# Tuning a nanobody against the Rho-GAP domain of Drosophila p190

The target is the Rho-GAP domain of Rho GTPase-activating protein 190 from Drosophila melanogaster. Domains of this family switch off Rho proteins by speeding up GTP hydrolysis.

Target sequence: AQFGKLMITSEQGEIPIFLNKCVEFIEKEGLDSEGIYRVPGSRAHVDMLFQRFEEDTNTEIDALDIPVNAVATALKDFFSKRLPPLFSKDIIKELEEIAGSRGVGNSKLNVEVKTDRSCRLIALKSLLQKLPPINFAILKYIFQHFVHVSDNSKLNSMDSKNLAICWWPTLIPIDFTDMGHFEQLRPYLEDIVQTMIDQFPYLF

The binder is a nanobody (VHH) of 116 residues, numbered sequentially along the chain rather than by an antibody scheme.

Starting sequence: QVQLVESGGGLVQPRGSLRLSCAASGFVSAIDFVSWYRQAPGKEREMVSTIWLARGSTNYSDSVKGRFTISRDNAKNTVYLHMNSLKPEDTAVYYCNAYYLDKQPWGQGTQVTVSS

A model of the two together, with the target as the first chain:
């Protein structure tokens, strides 16, 4: 019943079977799909995919004859609903500090740090190395896929910026009680996800 | 695109209760979270509560913690704000807002008045 925790061994390490099957399908059938991950699939198809996979974890997505956008939507739902958060509360705080270097840049790191992308990149690499190995493998696997999607952006319109806009809330859901804090952080959270795609070889 | 329609506002006595609804239509499966905001006359708009639709996690401003509850009904694509123990200070126009890709559509607002 908790198929989100069923794993297989990949080149990136152990990853969930559902993640692997969705990504392989999209790599095969969806890299040229306009607006992949931005255009939502129907809830009926998404629910059917989850139901079939719950019944049989060896389900072949090809055999279900569902649109690629439904598989993409199901994958986002998997990260949000079925997979434990990849970032712990402490790590999300560190991401917020990296993201809000201008607004959170600590008194000792003052003005020069808040605009320095190199410092943010180094901090991000260090933060990713703190992840549990399984979480790191999952991130590496999905971000390698995002690199492939963005490499096809001339066909699908989904460059690294667009992917980051679509995926940051799924990957880094922050707590906020203040619209000003949220609006200050949002562009930096988008930048963090975009950086993980654009600097994939350095960060992973 | 996503459209949001609020309803359920009205006049209520102190310590009373009210339920606001925010009905979403359009590309609702793409909404990441829905927030309630409020704006009293002469004051800046402030966030009241947020619900992340996929996870169901919620947060609240300090001024409403323990009195208000945000919830959702996925079958109706509707988010609710259950307001209990209402105070005159809760008098405001209440707006819902969705985070939808790179956009943040707003509803038109619903008036809540708590008479002293």
């Amino acid at each position: 019943a908790q198929f989100g925790k069923l794993m297989i061994t990949s080149e990136q390490g152990e990853i969930p079977i559902f993640l692997n099957k969705c990504v392989e399908f999209i790599e095969k059938e969806g890299l040229d799909s306009e607006g992949i991950y931005r255009v939502p699939g129907s809830r009926a198809h998404v629910d059917m995919l989850f139901q079939r996979f719950e019944e049989d974890t060896n389900t072949e997505i090809d055999a279900l004859d569902i649109p690629v956008n439904a598989v993409a939507t199901a994958l986002k739902d998997f990260f949000s609903k079925r997979l434990p958060p990849l970032f712990s509360k402490d790590i999300i705080k560190e991401l917020e500090e990296i993201a809000g270097s201008r607004g959170v840049g600590n008194s000792k790191l003052n003005v020069e740090v808040k605009t320095d992308r190199s410092c943010r990149l180094i901090a991000l690499k260090s933060l990713l190395q703190k992840l549990p190995p399984i979480n790191f493998a999952i991130l590496k696997y999905i971000f390698q896929h995002f690199v492939h999607v963005s490499d096809n952006s001339k066909l699908n319109s989904m460059d690294s910026k667009n992917l980051a806009i679509c995926w940051w809330p799924t990957l880094i859901p922050i707590d906020f009680t203040d619209m000003g804090h949220f609006e200050q952080l949002r562009p930096y959270l988008e930048d963090i996800v975009q950086t993980m795609i654009d600097q994939f070889p350095y960060l992973f | 695109q996503v459209q949001l329609v609020e309803s359920g506002g009205g006049l209520v006595q102190p310590r009373g209760s009210l339920r606001l609804s925010c009905a979403a239509s359009g590309f609702v499966s793409a909404i990441d979270f829905v927030s309630w905001y409020r704006q009293a006359p002469g004051k800046e708009r402030e966030m009241v509560s947020t619900i992340w639709l996929a996870r169901g996690s919620t947060n609240y401003s300090d001024s409403v913690k323990g009195r208000f509850t945000i919830s959702r009904d996925n079958a109706k694509n509707t988010v609710y704000l259950h307001m209990n123990s209402l105070k005159p200070e809760d008098t405001a126009v209440y707006y819902c807002n969705a985070y939808y890709l790179d956009k943040q559509p707003w509803g038109q607002g619903t008036q809540v008045t708590v008479s002293s």

The site on the target includes a helical stretch from Asn162 to Pro169, a loop from Ile172 to Asp178, and a following helix carrying Met179, Phe182, Glu183 and Arg186. A separate loop contributes Arg38, Val39 and Pro40.

All structures and mutation effects here come from computation, and none is measured in an experiment. Each mutant is compared with the baseline, the best design up to that point. The first baseline is the starting nanobody, which the model cannot place reliably on the target.

## CDR2 and the base of CDR3

The first mutant combines Asn59 to Leu in the binder's CDR2 with Tyr99 to Phe in CDR3. It is less likely to bind, by the model. Both mutations make the surface less polar, but neither design has a dependable pose, so contacts cannot explain the difference. The starting sequence remains the baseline.

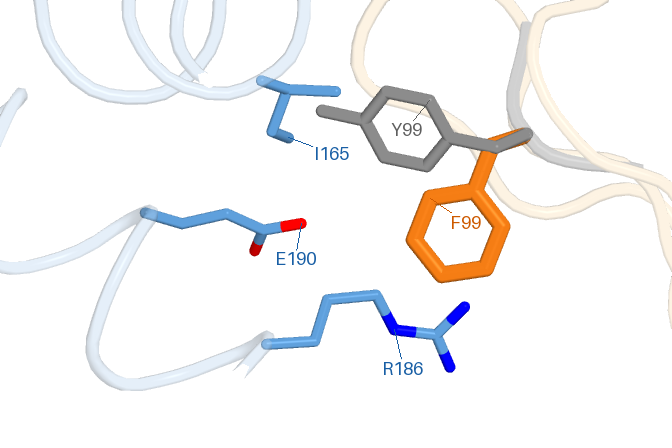
Tyr99 to Phe near target Ile165, Arg186 and Glu190, with the old binder laid onto the new pose; in the close-ups the old side chain is gray, the new one orange and the target's residues blue. Here and below, any dashes link polar atoms that lie close in one sampled model; only those that persist from model to model count as bonds in the text.

Next comes Arg55 to Asn in CDR2, and the modelled interaction gets weaker. A long, positive side chain gives way to a short, neutral one, but the placement is still too uncertain to identify a lost partner. Arg55 stays.

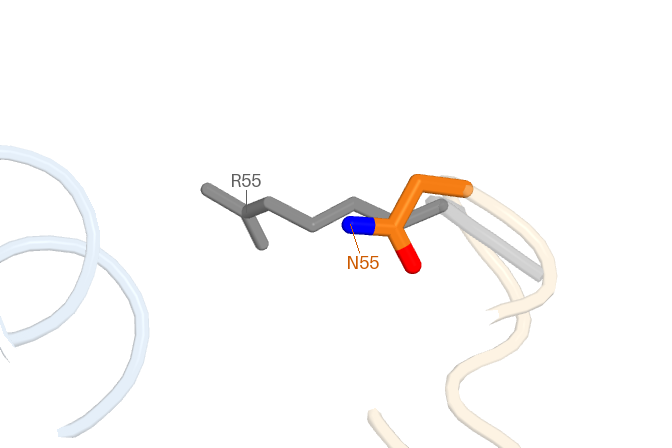
Arg55 to Asn, with the old binder laid onto the new pose and no target residue close enough to be drawn.

Pairing Thr50 to Leu with Asn59 to Leu, both in CDR2, makes the nanobody far more likely to bind, by the model. A well-defined complex now appears. Leu50 rests against target Phe182, while Leu59 lies across Phe176, Asp178, Met179 and Phe182.

This patch is largely hydrophobic, and leucines can plausibly cover it without burying polar groups that lack partners. Leu59 did not produce a pose when paired with Phe99, but neither leucine is tested alone here, so the credit belongs to the pair. Both enter the baseline.

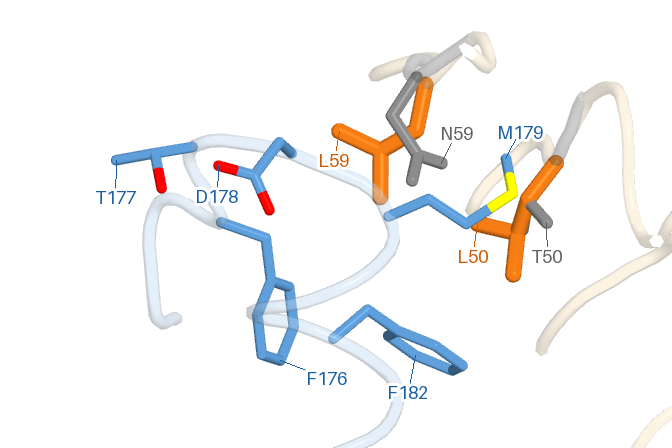
Thr50 to Leu and Asn59 to Leu beside target Phe176, Asp178, Met179 and Phe182, with the old binder laid onto the new pose.

## CDR1 and the surface around target Pro169

With Ser29 to Gly in CDR1, the modelled interaction gets stronger. Ser29 only grazes target Pro40, and Gly29 sits just as lightly near Thr73 and Asp77. The clearer changes are in neighbouring binder residues: Asp32 gains a salt bridge with target Lys76, and Phe27 leaves target Val39. Glycine allows backbone shapes that other residues resist, so the benefit may come from letting the loop settle differently. Gly29 is carried forward.

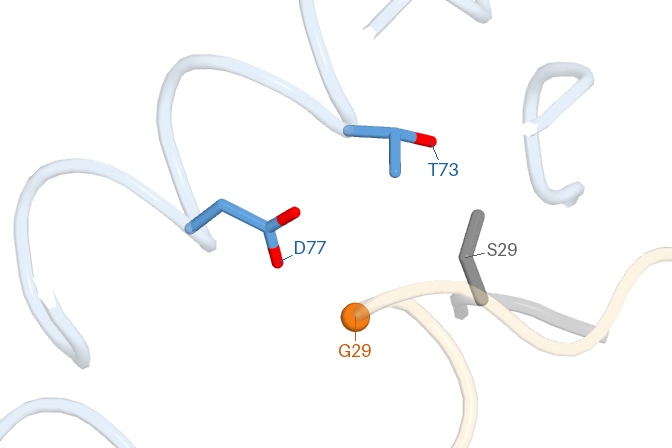
Ser29 to Gly near target Thr73 and Asp77, with the old binder laid onto the new pose.

The next mutant carries Val28 to Thr in CDR1 and Trp52 to Leu in CDR2. It is much less likely to bind, by the model. Val28 lies against target Ser42 and Arg43, whereas Thr28 just brushes Val39. Trp52 spans target Pro169, Pro173 and Phe176, but Leu52 meets Phe182 instead.

The nanobody shifts, and its Ala30 and Asp32 give up their contacts with target Pro40, Pro169 and Lys76 in exchange for polar bonds to Arg38. Losing the broad tryptophan ring is a plausible cause, although the two mutations cannot be separated. Neither is kept.

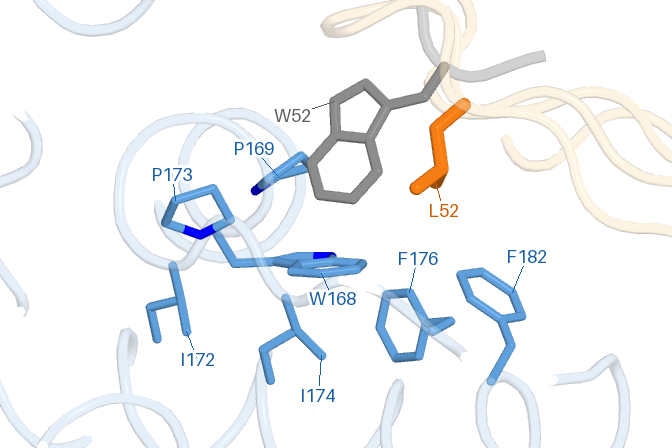
Trp52 to Leu among target Trp168, Pro169, Pro173, Phe176 and Phe182.

Trp52 to Tyr, made alone, gives a weaker modelled interaction. The tyrosine keeps the contact with target Pro169 and hydrogen-bonds to its backbone, but no longer covers Pro173 or Phe176. Binder Arg55 also loses a hydrogen bond to the Pro173 backbone, while binder Lys103 gains one to target Asn162.

Proline rings fit well against aromatic faces. Taken with the leucine mutant, this suggests that the position needs a ring system wide enough to reach both prolines and the phenylalanine. The baseline keeps Trp52.

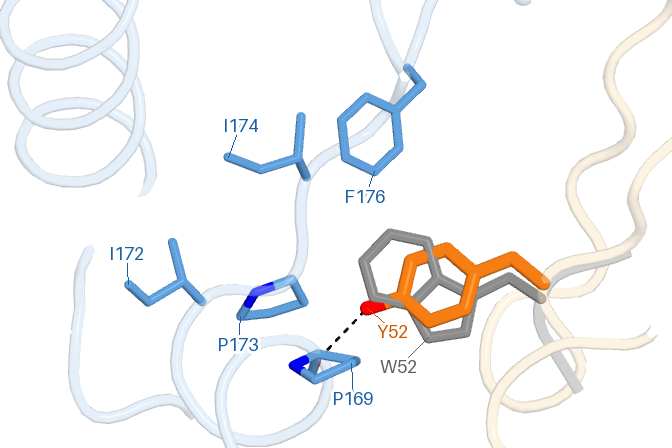
Trp52 to Tyr beside target Pro169, Pro173 and Phe176.

## The helical face around target Phe182

Two CDR3 mutations come together, Tyr99 to Phe and Leu101 to Gly, and the modelled interaction becomes stronger. Tyr99 lies along target Arg186 and hydrogen-bonds to Glu190. Phe99 gives up that bond, keeps Arg186 and adds Phe182. Leu101 has no consistent partner, while Gly101 comes lightly against target Ile165 and Cys166.

The pose adjusts, returning binder Phe27 to target Val39 and breaking the salt bridge between binder Asp32 and target Lys76. Removing a hydroxyl and a bulky side chain may let CDR3 sit better on the helices. Both mutations join the baseline. Phe99 also appeared in the first mutant, a reminder that a mutation's value has to be judged with the rest of the sequence.

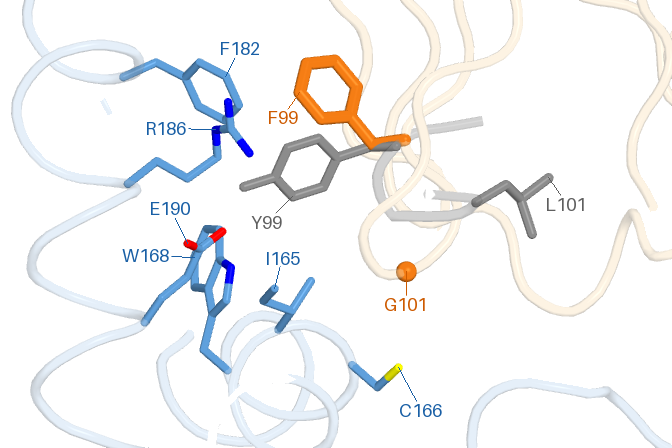
Tyr99 to Phe and Leu101 to Gly with target Ile165, Cys166, Phe182, Arg186 and Glu190.

Leu50 to Ile leaves the nanobody far less likely to bind, by the model. Ile50 still meets target Phe182 and also reaches Met179, so the local contacts do not explain the drop. The pose moves, however, with binder Phe27 leaving target Val39 and binder Asp32 regaining target Lys76. Isoleucine, like the original threonine, branches next to the backbone, and that shape may fit poorly here. Leu50 is retained.

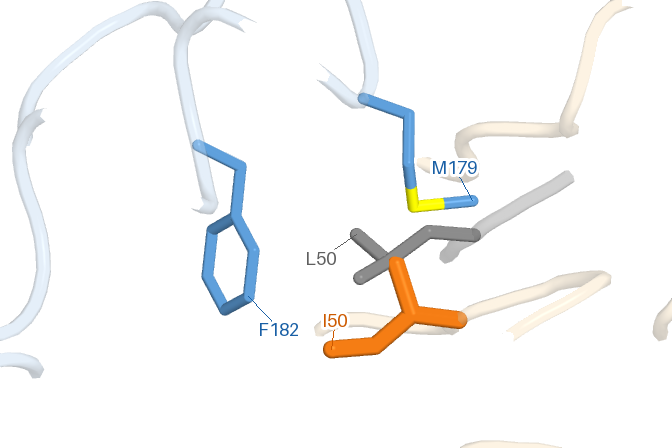
Leu50 to Ile next to target Met179 and Phe182.

When Phe33 to His in CDR1 accompanies Leu50 to Phe, the modelled interaction gets much weaker. In the baseline, Phe33 nestles among target Trp168, Pro169 and Phe182, and Leu50 shares Phe182. The mutant has no reliable pose. Histidine may be too polar for this cluster, phenylalanine may crowd position 50, or both. The pair is dropped.

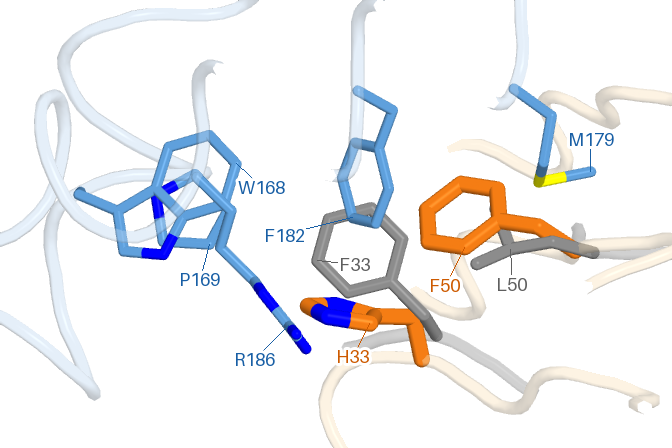
Phe33 to His and Leu50 to Phe with target Trp168, Pro169, Met179, Phe182 and Arg186.

Gly101 to Ala leaves the modelled interaction essentially unchanged. The alanine leans on target Arg38 in place of glycine's faint contacts with Ile165 and Cys166, and binder Leu50 picks up target Met179. There seems to be room for a methyl group, but no clear reward for it. The baseline stays with glycine.

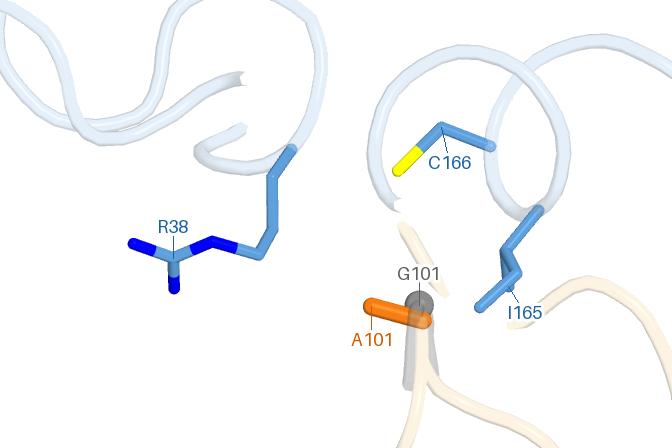
Gly101 to Ala near target Arg38, Ile165 and Cys166.

A mutant with Asp32 to Ile and Phe33 to Ala, both in CDR1, is far less likely to bind, by the model. Baseline Asp32 rests on target Pro169, beside the cluster that holds Phe33. After the mutations, the model can no longer settle on a placement. Alanine probably leaves a gap where the ring was, although Ile32 may contribute too. Neither mutation is adopted.

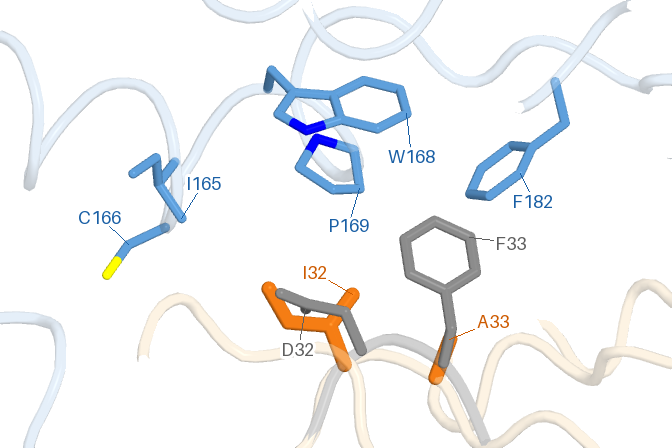
Asp32 to Ile and Phe33 to Ala facing target Ile165, Cys166, Trp168, Pro169 and Phe182.

## The flanks, at target Arg38 and Phe176

After Asp102 to His in CDR3, the modelled interaction is much weaker. Asp102 makes only glancing contact with target Arg38, Asn162 and Ile165. His102 presses against Arg38 and hydrogen-bonds to it, and binder Tyr100 gains target Pro40.

The nanobody shifts as well, taking its Phe27 off target Val39 and its Phe99 off target Phe182. The new contacts at the edge apparently come at the expense of the hydrophobic fit. Asp102 remains.

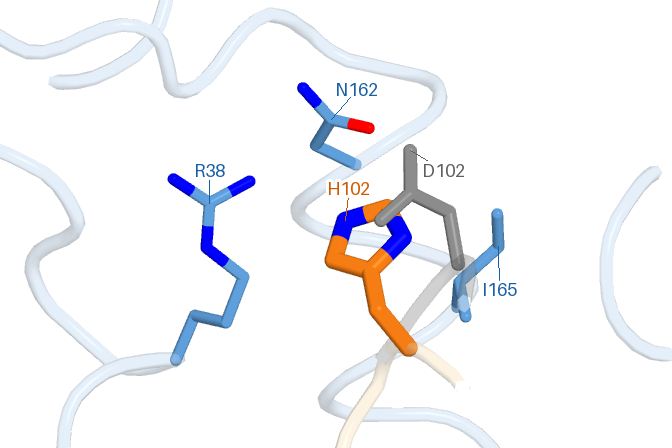
Asp102 to His beside target Arg38, Asn162 and Ile165.

Combining Leu59 to Gln with Phe99 to Leu makes the design much less likely to bind, by the model. Gln59 leaves the patch that leucine covers, moving to target Asp175 and hydrogen-bonding to the Phe176 backbone. Leu99 loses target Phe182 and only skims Trp168, Pro169 and Arg186.

In the shifted pose, binder Phe33 lets go of target Trp168 and Pro169, and binder Phe27 leaves target Val39. A new hydrogen bond from binder Gln104 to target Arg186 evidently does not compensate. Either mutation could be responsible, and both are set aside.

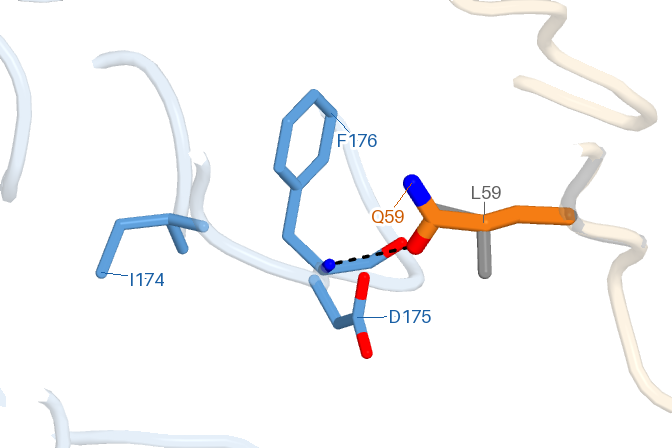
Leu59 to Gln near target Ile174, Asp175 and Phe176, with the old binder laid onto the new pose.

The same positions change again in Leu59 to Ile with Phe99 to Tyr, and the modelled interaction weakens. Ile59 keeps target Phe176, Asp178 and Met179 but misses Phe182. Tyr99 preserves the contacts with Phe182 and Arg186 and adds a hydrogen bond to Glu183. Reduced coverage of Phe182 could explain the result, though the hydroxyl may also carry a cost. Leu59 and Phe99 stay.

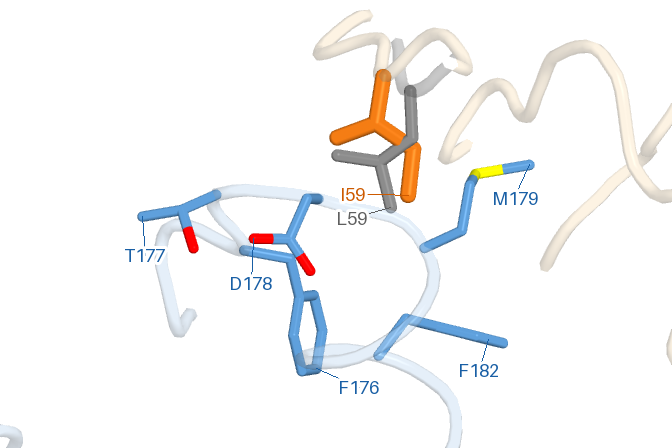
Leu59 to Ile beside target Phe176, Asp178, Met179 and Phe182.

Asp102 to Gly is less likely to bind, by the model. Gly102 keeps only a faint contact with target Ile165, while the backbone of binder Gly101 gains a hydrogen bond to target Arg38. Both replacements at position 102 remove a negative charge near that arginine, so a loose electrostatic attraction may matter even without a salt bridge. The mutation is not kept.

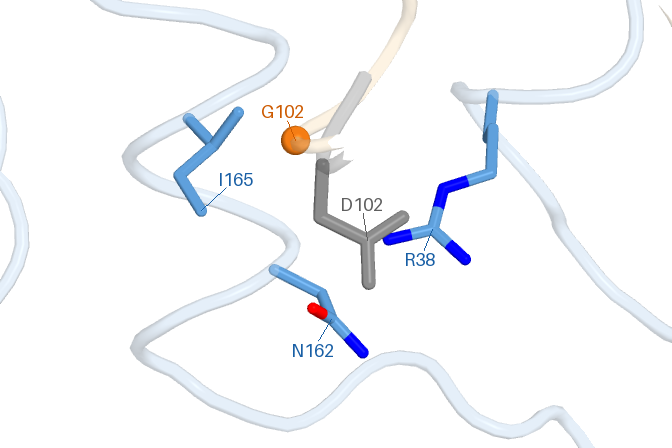
Asp102 to Gly near target Arg38, Asn162 and Ile165.

## The whole interface

The best design carries Ser29 to Gly, Thr50 to Leu, Asn59 to Leu, Tyr99 to Phe and Leu101 to Gly. Its interface is confidently predicted, and it is far more likely to bind than the starting nanobody, by the model.

Final sequence: QVQLVESGGGLVQPRGSLRLSCAASGFVGAIDFVSWYRQAPGKEREMVSLIWLARGSTLYSDSVKGRFTISRDNAKNTVYLHMNSLKPEDTAVYYCNAFYGDKQPWGQGTQVTVSS

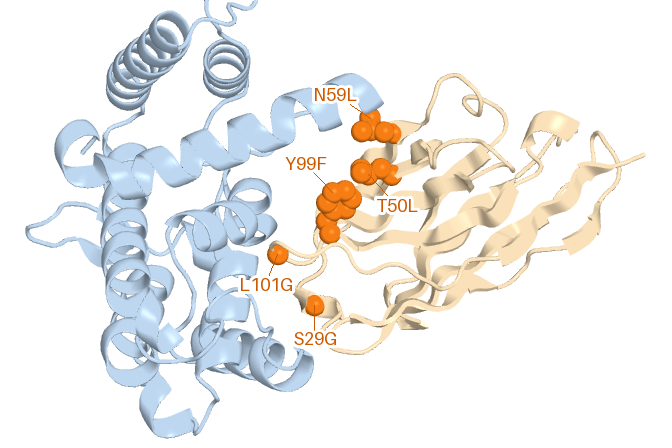
The final complex, with the target pale blue, the binder pale orange and the side chains that differ from the start shown as orange spheres.

The predictions favor a closely fitted hydrophobic core around target Phe182. The binder surrounds it with leucines at 50 and 59 and phenylalanines at 33 and 99, while framework Met47 meets target Met179. Position 52 does best with tryptophan, which bridges target Pro169, Pro173 and Phe176.

At the rim, binder Arg55 forms a salt bridge with target Asp175, and binder Phe27, Ala30 and Tyr100 cover the loop from Arg38 to Pro40. The model prefers glycine to serine at binder position 29, accepts glycine or alanine at 101, and favors aspartate at 102.

The predictions argue against isoleucine at 50, a smaller side chain at 52, and designs that put polar or smaller residues into the core. They also discourage trading hydrophobic coverage for hydrogen bonds or salt bridges, since several mutants gain such bonds while their modelled interaction gets weaker.